# Shaping a minibinder against a nucleoside 2-deoxyribosyltransferase

A lone phenylalanine stood out in the site studied here, the only aromatic residue on a largely helical, alanine-rich surface. The target was a nucleoside 2-deoxyribosyltransferase from Azospirillaceae, and the binder was a 64-residue helical miniprotein.

Target sequence: MSRPRLYLAGPDVFLPDPMAAAAAMKAICAELGLEGVFPIDAALAPAAGEPGTAFAARIRQANLDLIRGADGVIANCSPFRGPSVDDGTAYEMGYATALGKPVFPWAGDIRPLLQRTQARQYLAHDGRVWRDADQMEVEEFGLPVNLMLVDPATGPVAGSFERAAEAAANWFNRGL

Starting binder: DSDDSSDYNKYIKYYFKKYGPSYEKFKRFMKYFGVSDSTTKRIYKKFIKYYLKHKDDDIYDLLS

Modelled complex:
Amino acid sequence: MSRPRLYLAGPDVFLPDPMAAAAAMKAICAELGLEGVFPIDAALAPAAGEPGTAFAARIRQANLDLIRGADGVIANCSPFRGPSVDDGTAYEMGYATALGKPVFPWAGDIRPLLQRTQARQYLAHDGRVWRDADQMEVEEFGLPVNLMLVDPATGPVAGSFERAAEAAANWFNRGL
Amino acid sequence: DSDDSSDYNKYIKYYFKKYGPSYEKFKRFMKYFGVSDSTTKRIYKKFIKYYLKHKDDDIYDLLS
Repeated sequence: MSRPRLYLAGPDVFLPDPMAAAAAMKAICAELGLEGVFPIDAALAPAAGEPGTAFAARIRQANLDLIRGADGVIANCSPFRGPSVDDGTAYEMGYATALGKPVFPWAGDIRPLLQRTQARQYLAHDGRVWRDADQMEVEEFGLPVNLMLVDPATGPVAGSFERAAEAAANWFNRGL
Repeated sequence: DSDDSSDYNKYIKYYFKKYGPSYEKFKRFMKYFGVSDSTTKRIYKKFIKYYLKHKDDDIYDLLS
């Protein structure tokens, strides 16, 4: 029986040593009877004379193909360049969801989004809601991320990669 | 592409080549990803057994 394949969405491709990150995540997946599939970003290099936009398109398509070949996604929803989830990760979560594949989010900071935001920037209360410097309201649904990124069917945002991988393993063992 | 263990072994070799087989370094590395101490120990025991078993077989890789 082949192991469930989990695409490992997240900004981890931007770490100084993404191959070491892949090693850790794949090892945890293997301990749980899963196959971790790391995004292709670090494994590709541009061809001679290739425009940056063409190279980006190749990376994008290769990662979408990896998601299409996976059984689900484990998504690093940790704050990235601010209190929010990495745009690419959120896109990949939505793509997997549209394909009918389960998504298992995790974050290093699972406090409600208001607290995640207050920890990283100044907010002002206008008498009704908290607002950022651009006067945009900070949502207060008790979720650590935007509501579009949480599917009750797969559970809440986990507090670590290991916990999200456990949720994935349990999911694929259901229905025996 | 039946060889998922080959890709896994590639990452083990990469890690130990770059950072060495120190358990304390490995433990700090795994904590960065939120891995429990017990899971870290289990993974390390597998990695170090594999590394030590194949260390002499990969001498040229270590020298290059």

Every structure below, and every gain, loss or tie, was computed rather than measured. Each candidate was made from the best design so far, called the template, and compared with it. The first template was the starting binder, which had no reliably predicted position on the target. Mutations always refer to the binder.

## 1. Tyr14Arg + Met30Lys + Arg42Gln

These mutations, one in each helix, were expected to hurt binding. Neither template nor candidate could be placed reliably, so contacts offered no explanation. The starting binder remained the template.

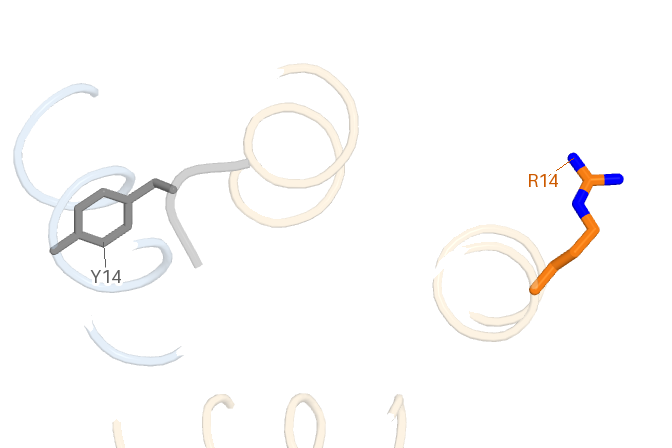
Tyr14Arg, with the old binder laid onto the new pose and no target residue near enough to draw; close-ups show old side chains in gray, new ones in orange and target residues in blue. The close-ups each come from a single predicted structure, whose polar contacts are dashed; the text goes by what most predictions agree on, which may be fewer bonds.

## 2. Tyr19Arg + Phe29Tyr + Val35Ala

This combination was expected to help, and it became the template. The binder now had a defined position. Tyr29, in helix 2, lay against target Ala20 and Ala24 and hydrogen-bonded to the Ala20 backbone. Ala35, in the following loop, grazed target Ile28 and Glu162, while Arg19 made no lasting contact. No single mutation could be credited.

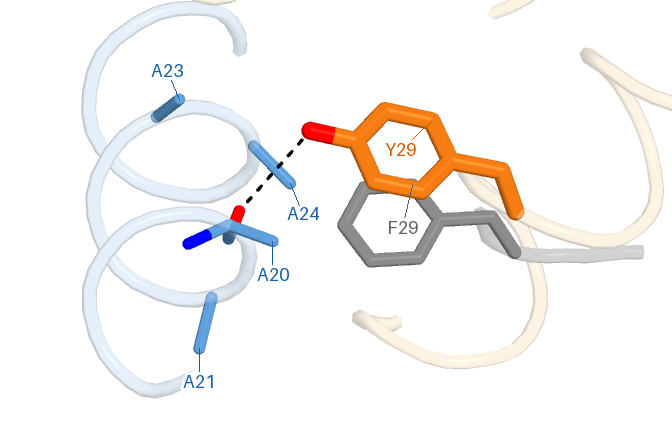
Phe29Tyr beside target Ala20, Ala21, Ala23 and Ala24.

## 3. Ile43Leu

Exchanging these isomers in helix 3 was expected to hurt, so the template stood. Ile43 had rested against target Ala27, Ile28 and Glu31, but with leucine the binder's placement became uncertain. The two side chains are equally large and branch at different carbons, suggesting that shape mattered here as well as hydrophobicity.

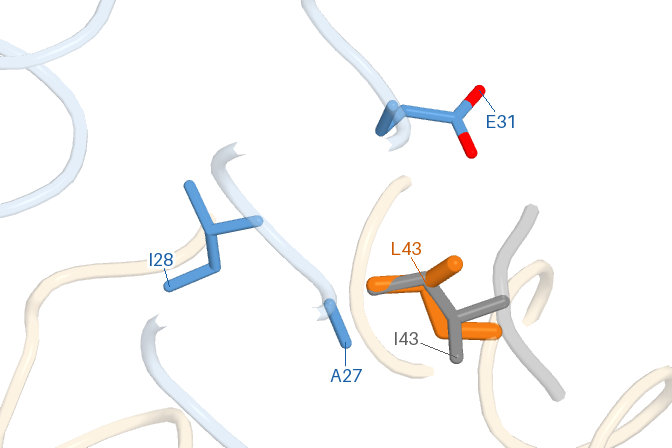
Ile43Leu with target Ala27, Ile28 and Glu31.

## 4. Leu52Glu

Little change was expected from this helix 3 mutation, and it was not kept. Neither side chain steadily engaged the target. Elsewhere, binder Tyr11 gained contact with target Ala22, and binder Tyr15 with target Met19 and Ala20. Binder Tyr29 and Ser36 lost their hydrogen bonds, and Tyr29 left target Ala24. These gains and losses may have cancelled.

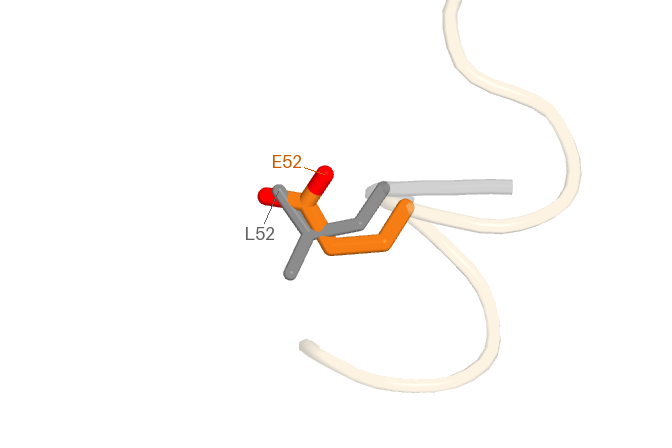
Leu52Glu, with the old binder laid onto the new pose and no target residue close enough to show.

## 5. Ile12Val + Gly34Arg

The pair was expected to hurt and was discarded. Ile12, in helix 1, had brushed target Ala23, and the loop residue Gly34 had just reached target Ser160 and Glu162. The candidate had no dependable placement. Arginine may have crowded the loop or restricted its backbone, although the shorter valine could also have contributed.

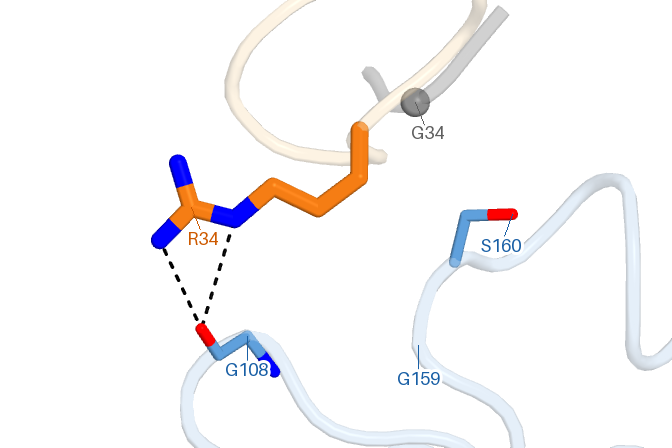
Gly34Arg near target Gly108, Gly159 and Ser160.

## 6. Ile12Ala + Met30Leu + Ala35Ser + Thr39Ser

Together, these mutations were expected to hurt, leaving the template unchanged. Besides the light contacts of Ile12 and Ala35, Met30 had covered target Ala24 and Ile28, and Thr39 had touched and hydrogen-bonded to target Glu162. The candidate could not be positioned with confidence. Smaller or more polar side chains plausibly weakened the packing, but their effects were inseparable.

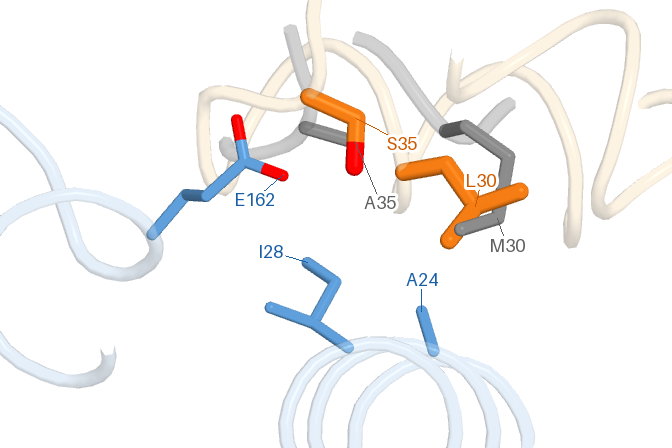
Met30Leu and Ala35Ser with target Ala24, Ile28 and Glu162.

## 7. Tyr29Phe + Ser38Lys

This candidate was expected to help and replaced the template. Phe29 kept the ring against target Ala20 and Ala24 without the hydrogen bond, which was apparently dispensable. Position 38, in helix 3, had no steady contact before or after. Binder Phe33 gained target Ile28, and binder Tyr8 traded target Ala30 for Ala23. The benefit belonged to the pair.

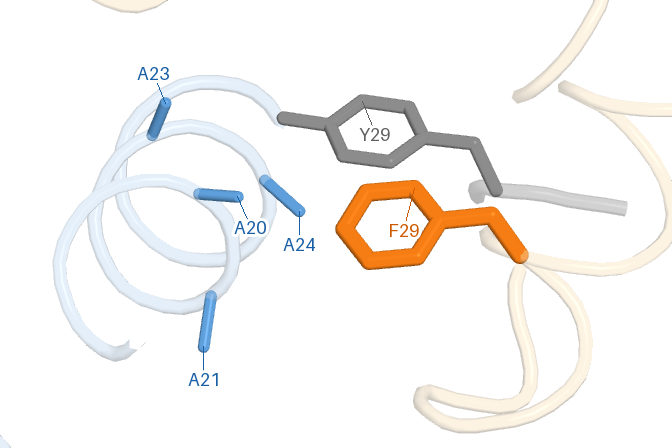
Tyr29Phe beside target Ala20, Ala21, Ala23 and Ala24.

## 8. Phe29Tyr + Arg42Gln + Lys46Asn

These mutations were expected to hurt greatly and were dropped. Phe29 had sat on target Ala20 and Ala24, while Arg42 and Lys46, a turn apart in helix 3, had formed salt bridges with target Glu31. No reliable binding arrangement remained. Neutral amides cannot supply that charge pairing, though the added hydroxyl at position 29 might also have been costly.

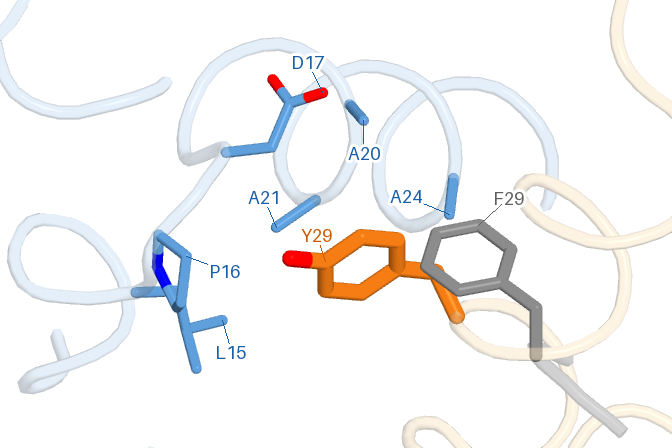
Phe29Tyr with target Leu15, Pro16, Asp17, Ala20, Ala21 and Ala24.

## 9. Ile12Leu

Alone, this mutation was expected to help greatly, and the candidate became the template. Ile12 had no steady contact in the preceding template, whereas Leu12 settled against target Ala23. Binder Tyr8 regained target Ala30 and binder Tyr15 reached target Ala20, although binder Phe33 lost its packing against target Phe161. Leucine branches farther from the backbone and favors helices, which may have seated helix 1 better.

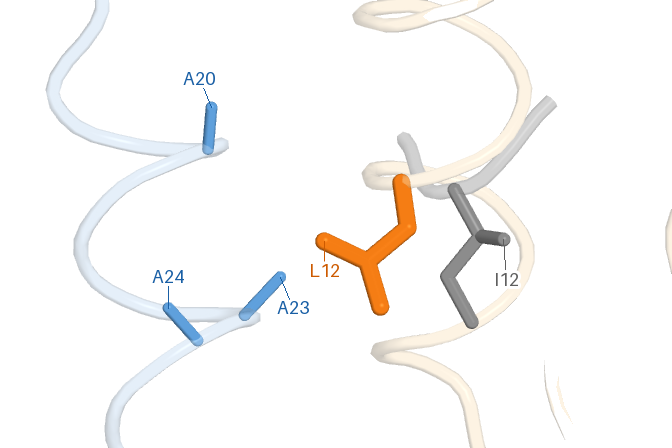
Ile12Leu facing target Ala20, Ala23 and Ala24.

## 10. Tyr15Ser

Removing this helix 1 ring was expected to hurt greatly, so the template was retained. Tyr15 had lain against target Asp17 and Ala20, but serine only skimmed Asp17. The binder shifted, and its Tyr8 left target Ala23, Lys26 and Ala27. New contacts from binder Leu12, Phe16 and Tyr32 to target Leu15, Ala20 and Asp12, respectively, apparently did not compensate.

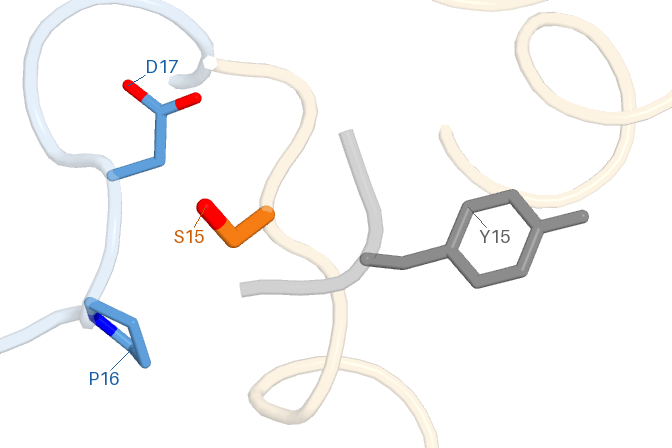
Tyr15Ser near target Pro16 and Asp17, with the old binder laid onto the new pose.

## 11. Phe29Tyr

On its own, the added hydroxyl was expected to hurt greatly, and Phe29 stayed. The ring moved from target Ala20 and Ala24 to Ala20 and Ala21, without the earlier hydrogen bond. As the binder shifted, its Phe33 regained target Phe161 and its Tyr8 lost target Ala23. A hydroxyl seemed to fit this nonpolar spot poorly in this template, although candidate 2 had accommodated one.

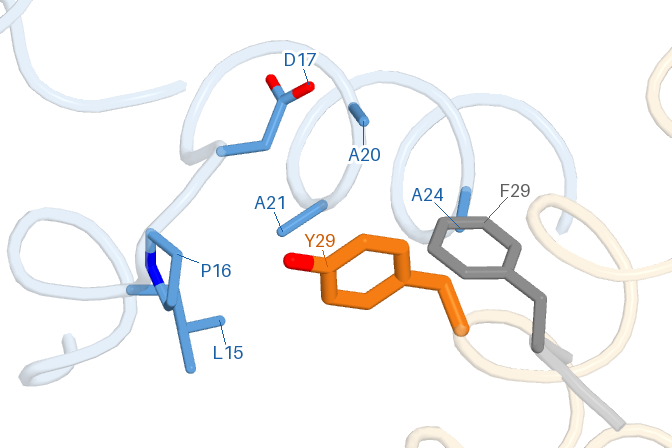
Phe29Tyr shown with target Leu15, Pro16, Asp17, Ala20, Ala21 and Ala24.

## 12. Leu12Met + Phe29Asp + Tyr32Trp

This set was expected to hurt greatly and was not adopted. Leu12 and Phe29 had covered target Ala23, Ala20 and Ala24, while Tyr32, in helix 2, had scarcely reached target Asp12. The candidate's position was unresolved. A carboxylate facing alanine methyl groups was a plausible cause, but the other mutations could not be cleared.

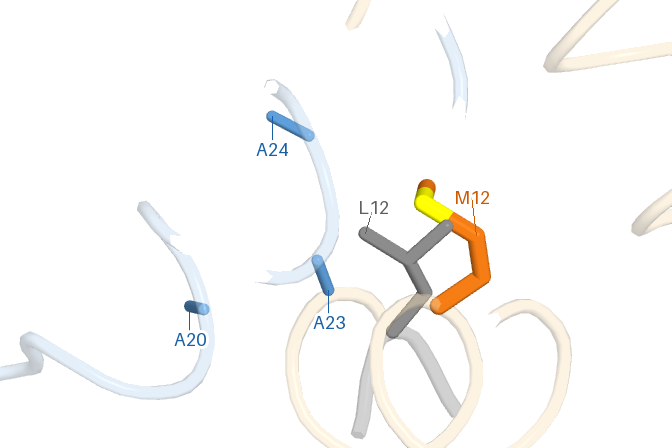
Leu12Met near target Ala20, Ala23 and Ala24, with the variant laid onto the earlier design's pose.

## 13. Tyr15Pro

Proline was expected to neither help nor hurt, and the template kept Tyr15. Contact moved from target Asp17 and Ala20 to Pro16 and Asp17. In the shifted binder, Leu12 met target Asp17, and Phe16 touched target Ala20 and hydrogen-bonded to Asp17 through its own backbone. Binder Tyr8 lost the same contacts as with serine. An aromatic ring was therefore not essential at position 15, and the contacts did not clearly explain why proline fared better than serine.

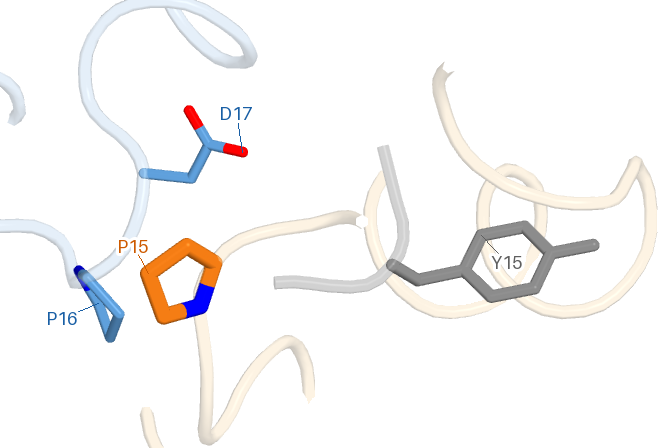
Tyr15Pro near target Pro16 and Asp17, with the old binder laid onto the new pose.

## 14. Phe33Ser + Gly34Thr

Changing the end of helix 2 and the adjoining loop was expected to hurt greatly, so the template stood. Phe33 had covered target Ala21, Ala24 and Met25, with backbone hydrogen bonds to target Phe161 and Glu162. Gly34 had lightly touched target Ser160 and Glu162. The candidate lacked a trustworthy placement, perhaps through losing the ring, constraining the loop, or both.

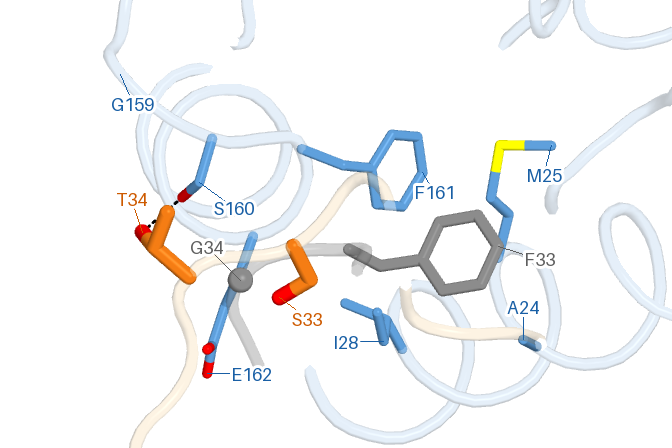
Phe33Ser and Gly34Thr with target Ala24, Met25, Ile28 and Gly159 through Glu162.

## 15. Tyr8Pro + Ser36Asn

These mutations were expected to hurt greatly and were set aside. Tyr8, in helix 1, had spanned target Ala23, Lys26, Ala27 and Ala30, whereas proline reached only Ala27. Asn36 preserved the loop's backbone hydrogen bond to target Glu162. Binder Tyr15 left target Ala20, while binder Tyr11 gained target Ala23 and binder Arg19 formed a salt bridge with target Asp17. The lost ring was the likelier cause, though it was not tested alone.

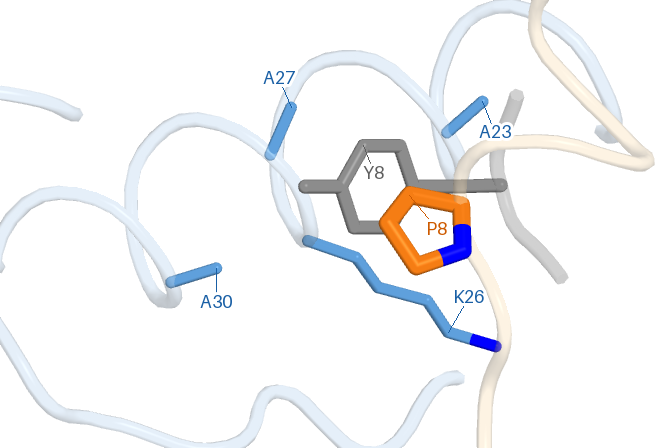
Tyr8Pro with target Ala23, Lys26, Ala27 and Ala30.

## 16. Asp4Glu + Ser5Leu + Pro21Leu + Thr39Ile

This combination was expected to help and was carried forward. Thr39, in helix 3, had touched and hydrogen-bonded to target Glu162. Isoleucine gave up that bond but lay against target Ile28, Glu31, Leu32 and Glu162. Leu5 newly grazed target Arg3, and positions 4 and 21 still made no steady contact. Binder Tyr11 gained target Ala20 and Ala23 and a hydrogen bond to target Asp17. Broader nonpolar packing at position 39 was an attractive explanation, but no candidate isolated it.

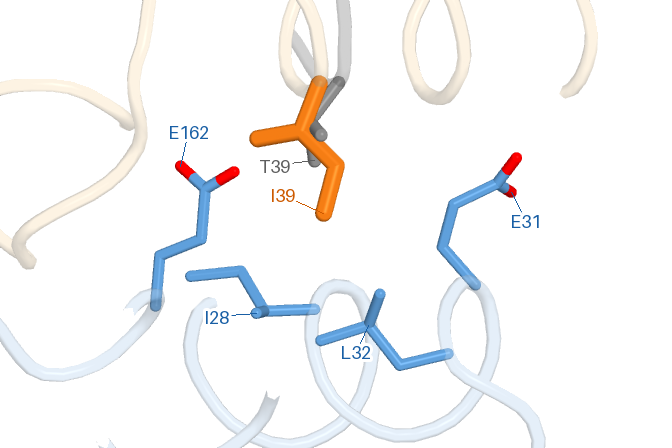
Thr39Ile among target Ile28, Glu31, Leu32 and Glu162.

## The resulting design

Candidate 16 was the best overall, with a confidently modelled interface and far better predicted binding than the start. It carried Asp4Glu + Ser5Leu + Ile12Leu + Tyr19Arg + Pro21Leu + Val35Ala + Ser38Lys + Thr39Ile.

Final binder: DSDELSDYNKYLKYYFKKRGLSYEKFKRFMKYFGASDKITKRIYKKFIKYYLKHKDDDIYDLLS

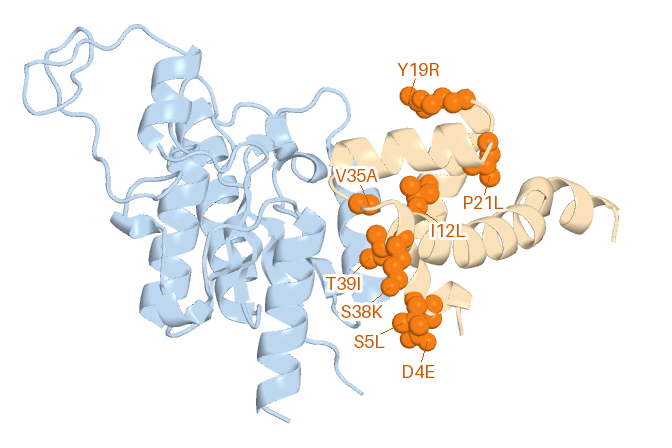
The final complex, with the target pale blue, the binder pale orange and side chains that differ from the start as orange spheres.

## What the target asked of a binder

The predictions favored covering the target's alanine-rich helix with large, closely fitted side chains. Binder Tyr8, Tyr11, Leu12, Tyr15, Phe29 and Phe33 covered the stretch from target Met19 to Ala30, with Tyr11 also hydrogen-bonding to target Asp17. Binder Met30, Ala35, Ile39 and Ile43 surrounded target Ile28. Single mutations gave the firmest preferences: leucine over isoleucine at binder position 12, the reverse at 43, and phenylalanine over tyrosine at 29.

Around this core, the models favored positive charges at binder positions 42 and 46 opposite target Glu31, and a loop of small residues in which Gly34 and Ser36 hydrogen-bonded to target Glu162. They argued against serine at binder position 15. Less certainly, because the mutations came in groups, they also disfavored removing the rings at 8, 29 or 33, enlarging Gly34, or neutralizing the partners of target Glu31.